Target, the Rap1a immunity protein domain-containing protein of Paremcibacter congregatus: MRILLACMMLLGAAPAEAKTLTVAEALAIEARVKTGHFGAQAEMLALGHYVQGMIEGNMSYYHRLRQDNTPTRFCLPTDPGFSFSMQAFFKIMHERKETERDTSAAEAVLQSFETHYPCQN

Starting binder: MSLEELKKKVQELIEKVEKLEEEYLVKGSITPEEAKEAVKEILKEFNVVSDEVLKKWMAGWDEEYEKLMEQLAVIQAKLEGVKEDAEQ

Computed backbone of the complex, before any changes:
């Protein structure tokens, strides 16, 4: 109980920022980096850490479902294993229709996995 | 460009920015206009180096290139600080 309270206290000390990253916001960071805007390098690093955490969390949950023989939204390659990169992330962001870019970047990634890694039957 | 060459160029940028900060912000030995011109000159090299580092980092989360990205972010923040002060 004290460990959970301390962790929540540490998390609660951070500014309130419960907004989900959108495809448009990710692409705006990329654009600012390309044009050399001040602060853009730090934004890209933060985005990289976000993407890394999002993928690691989703892969952990995915592998648990597979281990438990629970149906999954997509079926990732097993040999060799699956890998991801910022380059792949931005490819997915750019493939999103412009009228749909105010939606979750994380969901866009998962939907891309559904398209490219369909489960058989 | 090789990782070792990029490390050297990033170190050179750090040294240029630290010298600019010393001359302008600490000693006051150059004018705001001279500081703004120095920022522009450093940014030319910064843009080339950061593009190369970014490409390498984007292909995979290589720890060595991530360290360079972190250093470039600090360089960029310091250049912003000098430029904003000089524009007051």
């Amino acid at each position: 109980m004290r460990i959970l309270l301390a962790c929540m206290m540490l998390l609660g000390a951070a500014p309130a920022e419960a907004k989900t990253l959108t495809v448009a916001e990710a692409l705006a960071i990329e654009a600012r980096v390309k044009t050399g805007h001040f602060g853009a390098q730090a934004e890209m690093l933060a985005l990289g850490h976000y993407v890394q955490g999002m993928i690691e969390g989703n892969m952990s949950y995915y592998h648990r479902l597979r281990q438990d023989n629970t149906p999954t939204r997509f079926c990732l390659p097993t040999d060799p294993g699956f890998s991801f990169s910022m380059q792949a992330f931005f490819k997915i962001m750019h493939e999103r229709k412009e009228t749909e870019r105010d939606t979750s970047a994380a969901e866009a990634v998962l939907q891309s996995f559904e398209t490219h890694y369909p489960c058989q039957n | 460009m090789s990782l070792e060459e990029l490390k050297k160029k990033v170190q050179e940028l750090i040294e240029k920015v630290e010298k600019l900060e010393e001359e302008y912000l600490v000693k006051g030995s150059i004018t705001p206009e001279e500081a703004k011109e120095a920022v522009k000159e450093i940014l030319k090299e910064f843009n080339v180096v950061s593009d190369e580092v970014l490409k390498k980092w984007m292909a995979g989360w290589d720890e060595e290139y991530e360290k360079l990205m972190e250093q470039l972010a600090v360089i960029q923040a310091k250049l912003e600080g000098v430029k904003e002060d000089a524009e007051q």

All structures and outcomes here are model predictions, untested by experiment.

With M58I+M69D+A73F in place, the binder was predicted to fall far short of the starting design, which remained the working design. M58 had rested against target M86 and F90, M69 against target M44, and A73 against target Q41 and A42. The mutant could not be placed reliably on the target, so its contacts were unknown. Branching, charge and bulk were all plausible culprits.

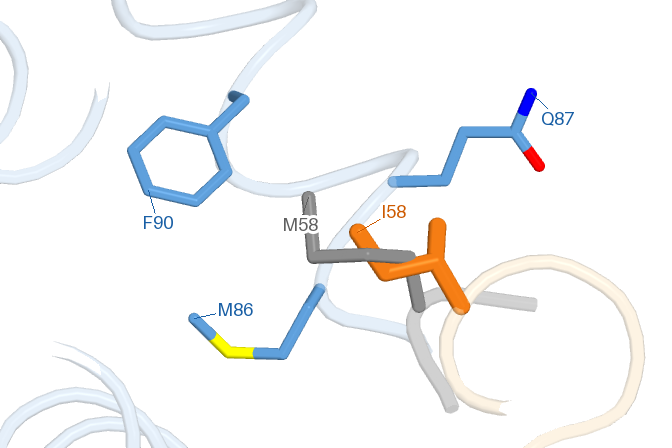
M58I overlaid on the earlier pose by target M86, Q87 and F90, with the old side chain gray, the new one orange and target residues blue. Each close-up shows one of several predicted models, with close polar atoms joined by dashes; some don't hold up in repeat predictions, and the text doesn't count them.

Following K36L+E80Q, the binder was predicted to bind more strongly, and this mutant became the working design. Position 36, in binder helix 2, made no lasting target contact as either residue. Q80 lay against target F38, as E80 had. A neutral amide may suit that aromatic face better than a carboxylate, though neither mutation was tested alone.

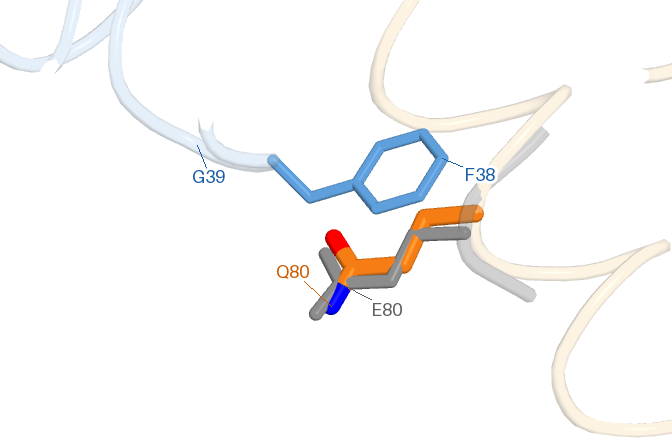
E80Q with target F38 and G39.

In mutant A73I+Q76Y+Q80E, predicted binding was greatly diminished. Q76, in binder helix 3, had hydrogen-bonded to the backbone of target H37, G39 and Q41, whereas tyrosine only leaned on target F38. I73 traded target Q41 for F38, and both E80 and binder K83 lost hold of F38. Losing the amide's hydrogen bonds probably contributed.

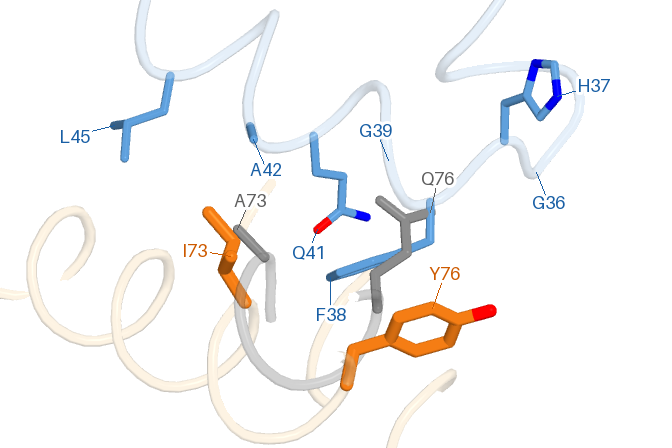
Q76Y and A73I with the target's G36–G39 loop, Q41, A42 and L45.

Modelled binding after L54M+E66T+A73Y deteriorated sharply. M54 settled against target M44, which leucine had only grazed, but the shorter T66 lost the hydrogen bond to target H49. Y73 kept target A42 and lost Q41, while binder W61 lost its hydrogen bond to the backbone of target F84. A ring may have been too large for the space alanine occupied.

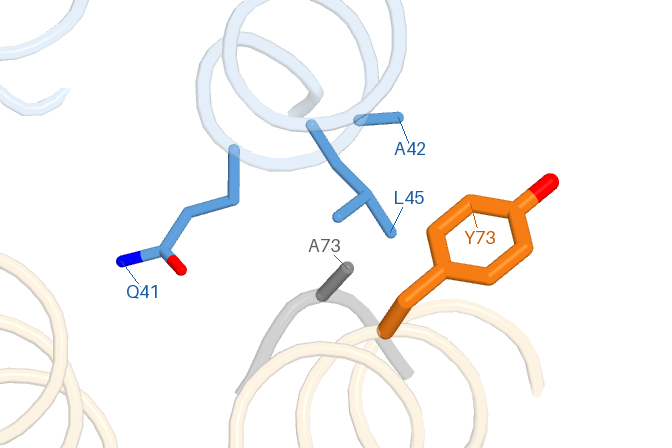
A73Y with target Q41, A42 and L45.

The F46Y change hurt predicted binding severely. Both rings merely brushed target Q41, and the added hydroxyl found no partner on the target. Binder W61 gained target F84, and binder M69 lost target L45. These small shifts did not explain so large a drop.

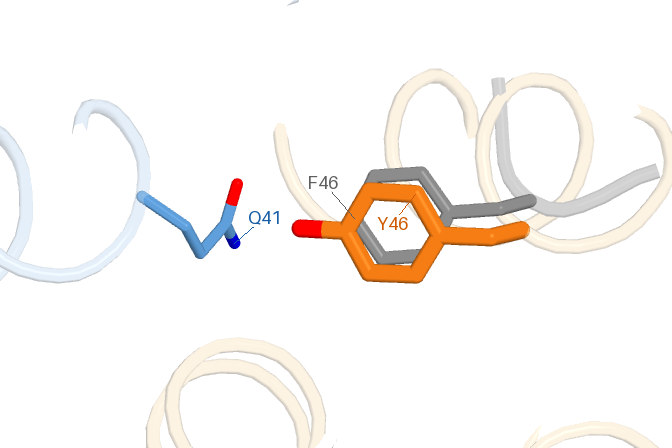
F46Y with target Q41.

Computed affinity following S50P+L72F+K83L decreased steeply relative to the working design. Proline removed the hydrogen bond from S50 to target Q41 and may also have strained binder helix 2. F72 hardly reached Q41, against which leucine had packed, and L83 lost lysine's contact with target F38. Binder Q76 also gave up its bond to the backbone of target H37.

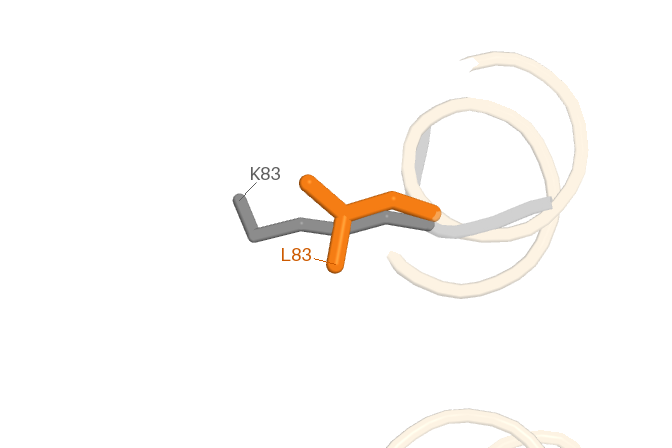
K83L with the old binder overlaid on the new pose, and no target residue near enough to draw.

With K83H in place, the binder was predicted to outbind the working design, and it took over that role. Histidine lay against target F38, as lysine had, and the only contact lost was between binder M69 and target Q41. A flat, mostly uncharged imidazole may meet a phenyl ring better than a flexible, charged chain does.

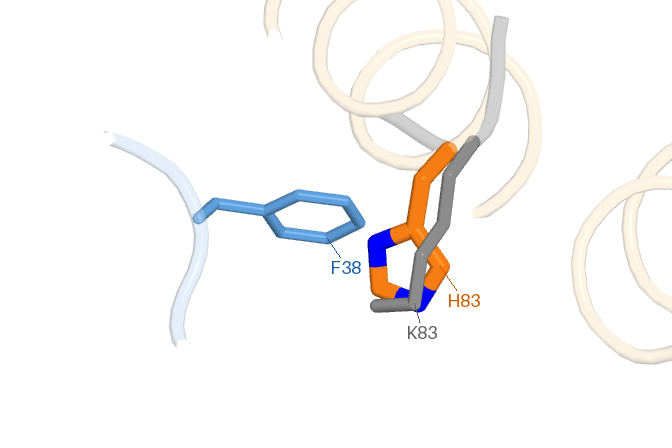
K83H with target F38.

Following W61L+E70Y+L72Q, the binder was expected to bind far more weakly. From the loop between binder helices 2 and 3, W61 had covered target G48, V51, Q52, S85 and M86 and hydrogen-bonded to the backbone of target F84. Leucine, smaller and lacking the indole NH, kept only M86. Y70 and Q72 still touched target L45 and Q41 respectively, making the tryptophan the likeliest source of the loss.

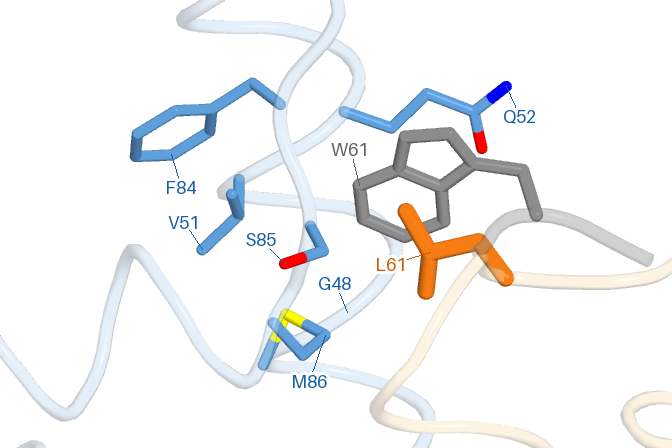
W61L with target G48, V51, Q52 and F84–M86.

In mutant F46Y, now made alongside binder H83, predicted binding was roughly preserved, and the working design stayed as it was. Tyrosine again only skimmed target Q41, which gained a contact with binder M69 and lost its hydrogen bond to binder S50. The contrast with the earlier F46Y mutant had no clear explanation in the contacts.

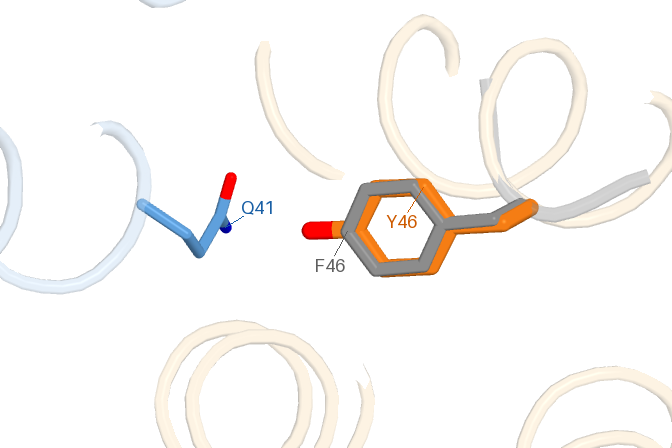
F46Y beside target Q41.

Predicted binding after A59E+E66R+E70P deteriorated drastically, and no dependable pose emerged. A59 had sat at the fringe of target S85 and Q87, E66 had hydrogen-bonded to target H49, and E70 had lain against target L45. Arginine reversed the charge facing the histidine, and proline could have broken binder helix 3, but their effects could not be separated from that of the new charge at 59.

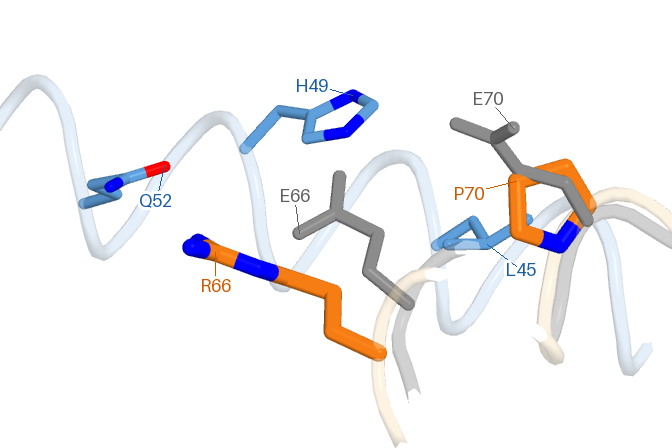
E66R and E70P overlaid on the earlier pose, with target L45, H49 and Q52.

The Q76M change hurt modelled binding. Methionine kept the contact with target F38 but lost all of glutamine's hydrogen bonds to the backbone of target H37, G39, A40 and Q41. Binder L43 also slipped off F38. Since the two side chains are similar in size, this single mutation suggested that the polar amide was what mattered.

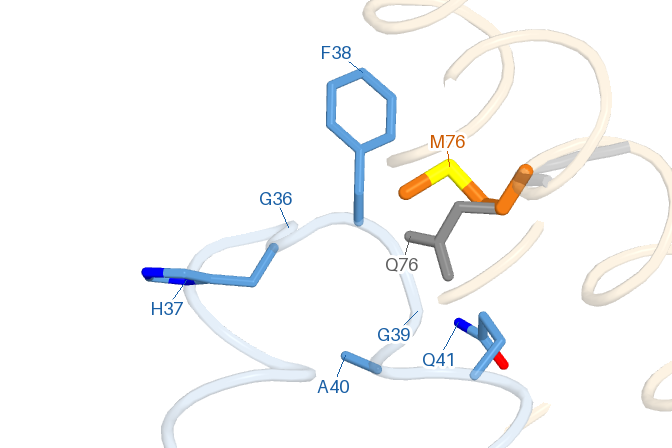
Q76M with target G36 through Q41.

Predicted affinity following F46Y+E70N was about maintained, and the working design was kept. N70 lay against target L45 as glutamate had, and the other contacts shifted just as with the preceding F46Y mutant. Position 70 apparently needed neither its charge nor its full length.

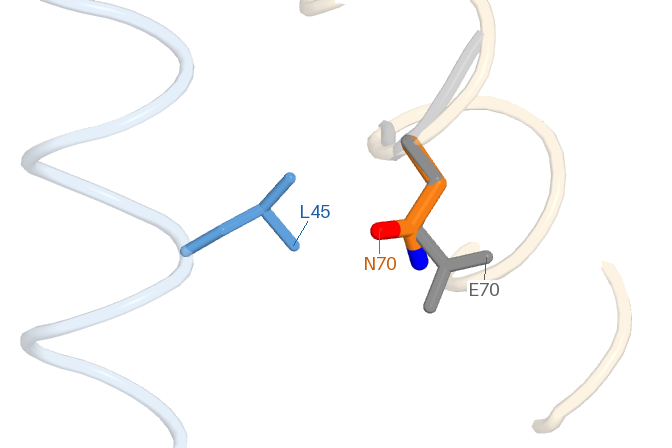
E70N with target L45.

With M58Q+M69W+L72Y in place, the binder was predicted to underperform the working design badly, and the model found no convincing placement. M58 had packed against target M86 and F90 while its backbone hydrogen-bonded to those of target M86 and Q87. Glutamine may have been too polar for that patch. The large rings at 69 and 72 might also have crowded target L45 and Q41.

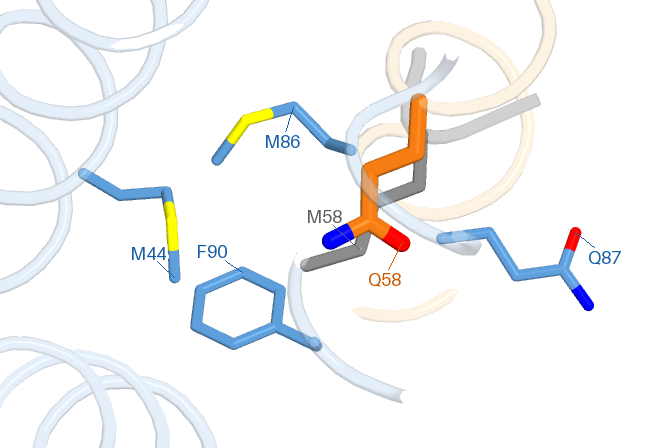
M58Q with target M44, M86, Q87 and F90.

Following Q76E+Q80E, the binder was predicted to bind much more weakly. E76 kept backbone hydrogen bonds to target G39 and Q41 but lost those to H37 and A40, and E80 still touched target F38. A carboxylate accepts hydrogen bonds but cannot donate them as an amide does, which may explain the missing bonds. Two added negative charges near F38 could have compounded the cost.

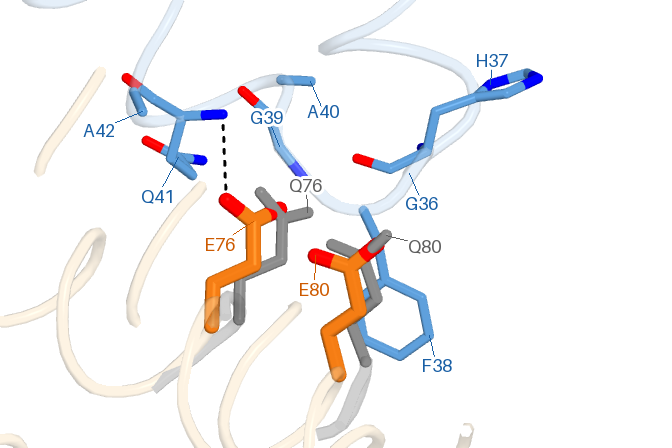
Q76E and Q80E with target G36 through A42.

In mutant Q80F, computed binding was diminished. Phenylalanine contacted target F38 just as glutamine had, so the contacts offered no explanation. Pairing F38 with another aromatic ring was evidently not beneficial at every binder position.

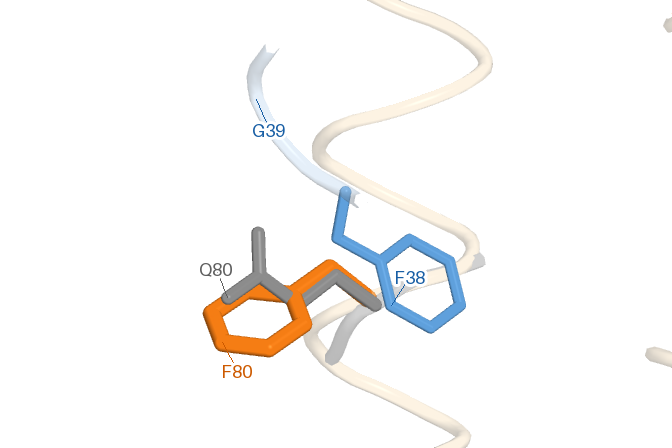
Q80F with target F38 and G39.

Predicted binding after F46Y+A59V+E66D improved, and all three mutations entered the working design. This time Y46 hydrogen-bonded to target Q41, while binder S50 ceased to. D66 kept the bond to target H49 with a shorter side chain, and V59 stayed marginal to target S85 and Q87. Binder W61 exchanged target G48 for F84, binder M69 gained Q41, and binder L43 lost target F38. Because F46Y had never helped alone, the gain probably depended on one or both of its companions.

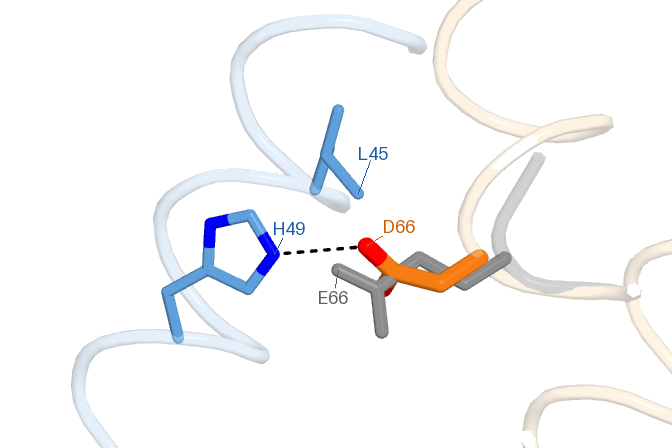
E66D with target L45 and H49.

The M58V+D66E+L72V change hurt predicted binding. V58 retained the backbone hydrogen bonds and the packing with target M86 but no longer reached target F90. V72 nearly lost target Q41, whereas E66 still bonded to target H49. Binder W61, M69 and A73 each shed a contact too. The two short valines probably left the interface less well filled.

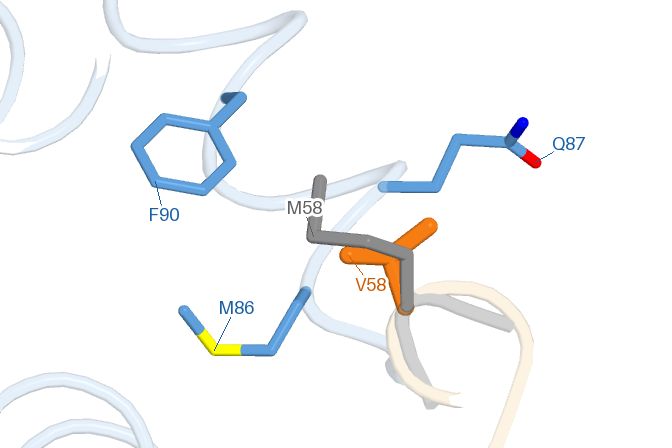
M58V with target M86, Q87 and F90.

Modelled affinity following M58I+W61F decreased greatly against the working design. I58 touched only target S85, forfeiting methionine's packing and backbone hydrogen bonds, and F61 held no stable target contact. Binder D66 lost target H49, and binder V59 now met target G48, suggesting that this end of the binder had shifted. An aromatic ring at 61 was not sufficient, at least beside isoleucine at 58.

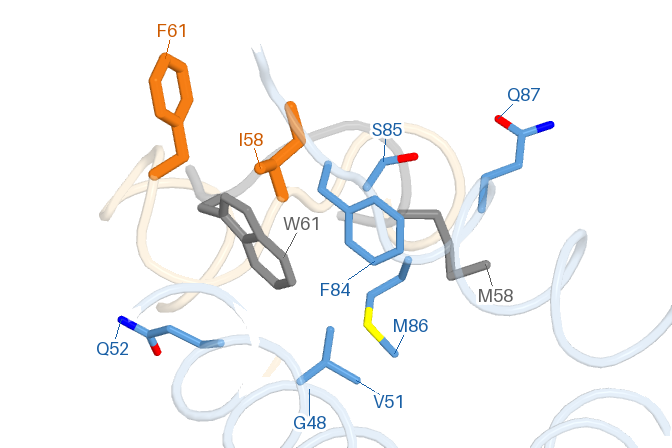
W61F and M58I with target G48, V51, Q52 and F84–Q87.

With L72F in place, the binder was predicted to underperform the working design. Both side chains packed against target Q41, and the contacts did not reveal the cause. The rigid ring may simply have fitted less well than leucine.

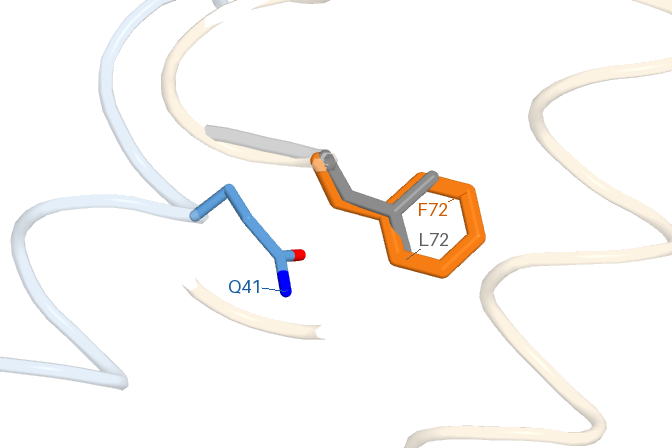
L72F with target Q41.

The best design overall was therefore K36L+F46Y+A59V+E66D+E80Q+K83H, predicted to bind far better than the start and with a confidently modelled interface.

Final binder: MSLEELKKKVQELIEKVEKLEEEYLVKGSITPEEALEAVKEILKEYNVVSDEVLKKWMVGWDEEYDKLMEQLAVIQAKLQGVHEDAEQ

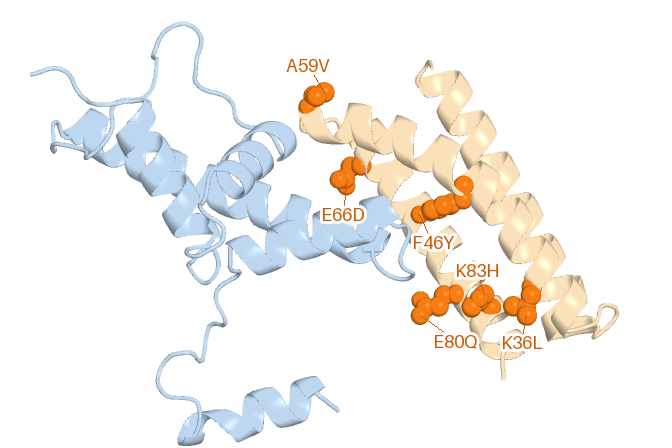
The final complex, with the target pale blue, the binder pale orange and side chains that differ from the start as orange spheres.

The predictions favored a binder that held both ends of the site. At one end, W61 supplied a broad ring over target V51, Q52 and F84–M86, with a hydrogen bond to the F84 backbone. M58 supplied a long, unbranched nonpolar chain reaching target M86 and F90, and its backbone bonded to target M86 and Q87. Every mutant replacing either residue fared worse, though always alongside other mutations. Binder W57, never varied, covered target M44, L45, G48 and M86.

At the other end, the target's H37–Q41 backbone was best served by a glutamine at 76, able both to donate and to accept hydrogen bonds. Target F38 was best met by neutral glutamine at 80 and histidine at 83. Between the two ends, the predictions favored an acidic residue at 66 facing target H49, with M69, L72 and a small A73 around target Q41. Tyrosine at 46 bonded to Q41 only in combination with V59 and D66, and position 70 tolerated asparagine.

The clearest things to avoid, from single mutations, were methionine at 76 and phenylalanine at 72 or 80. Combined mutants also argued against bulk at 73, shortened or branched side chains at 58, smaller ones at 61, negative charge at 76 and 80, and proline within the binding helices.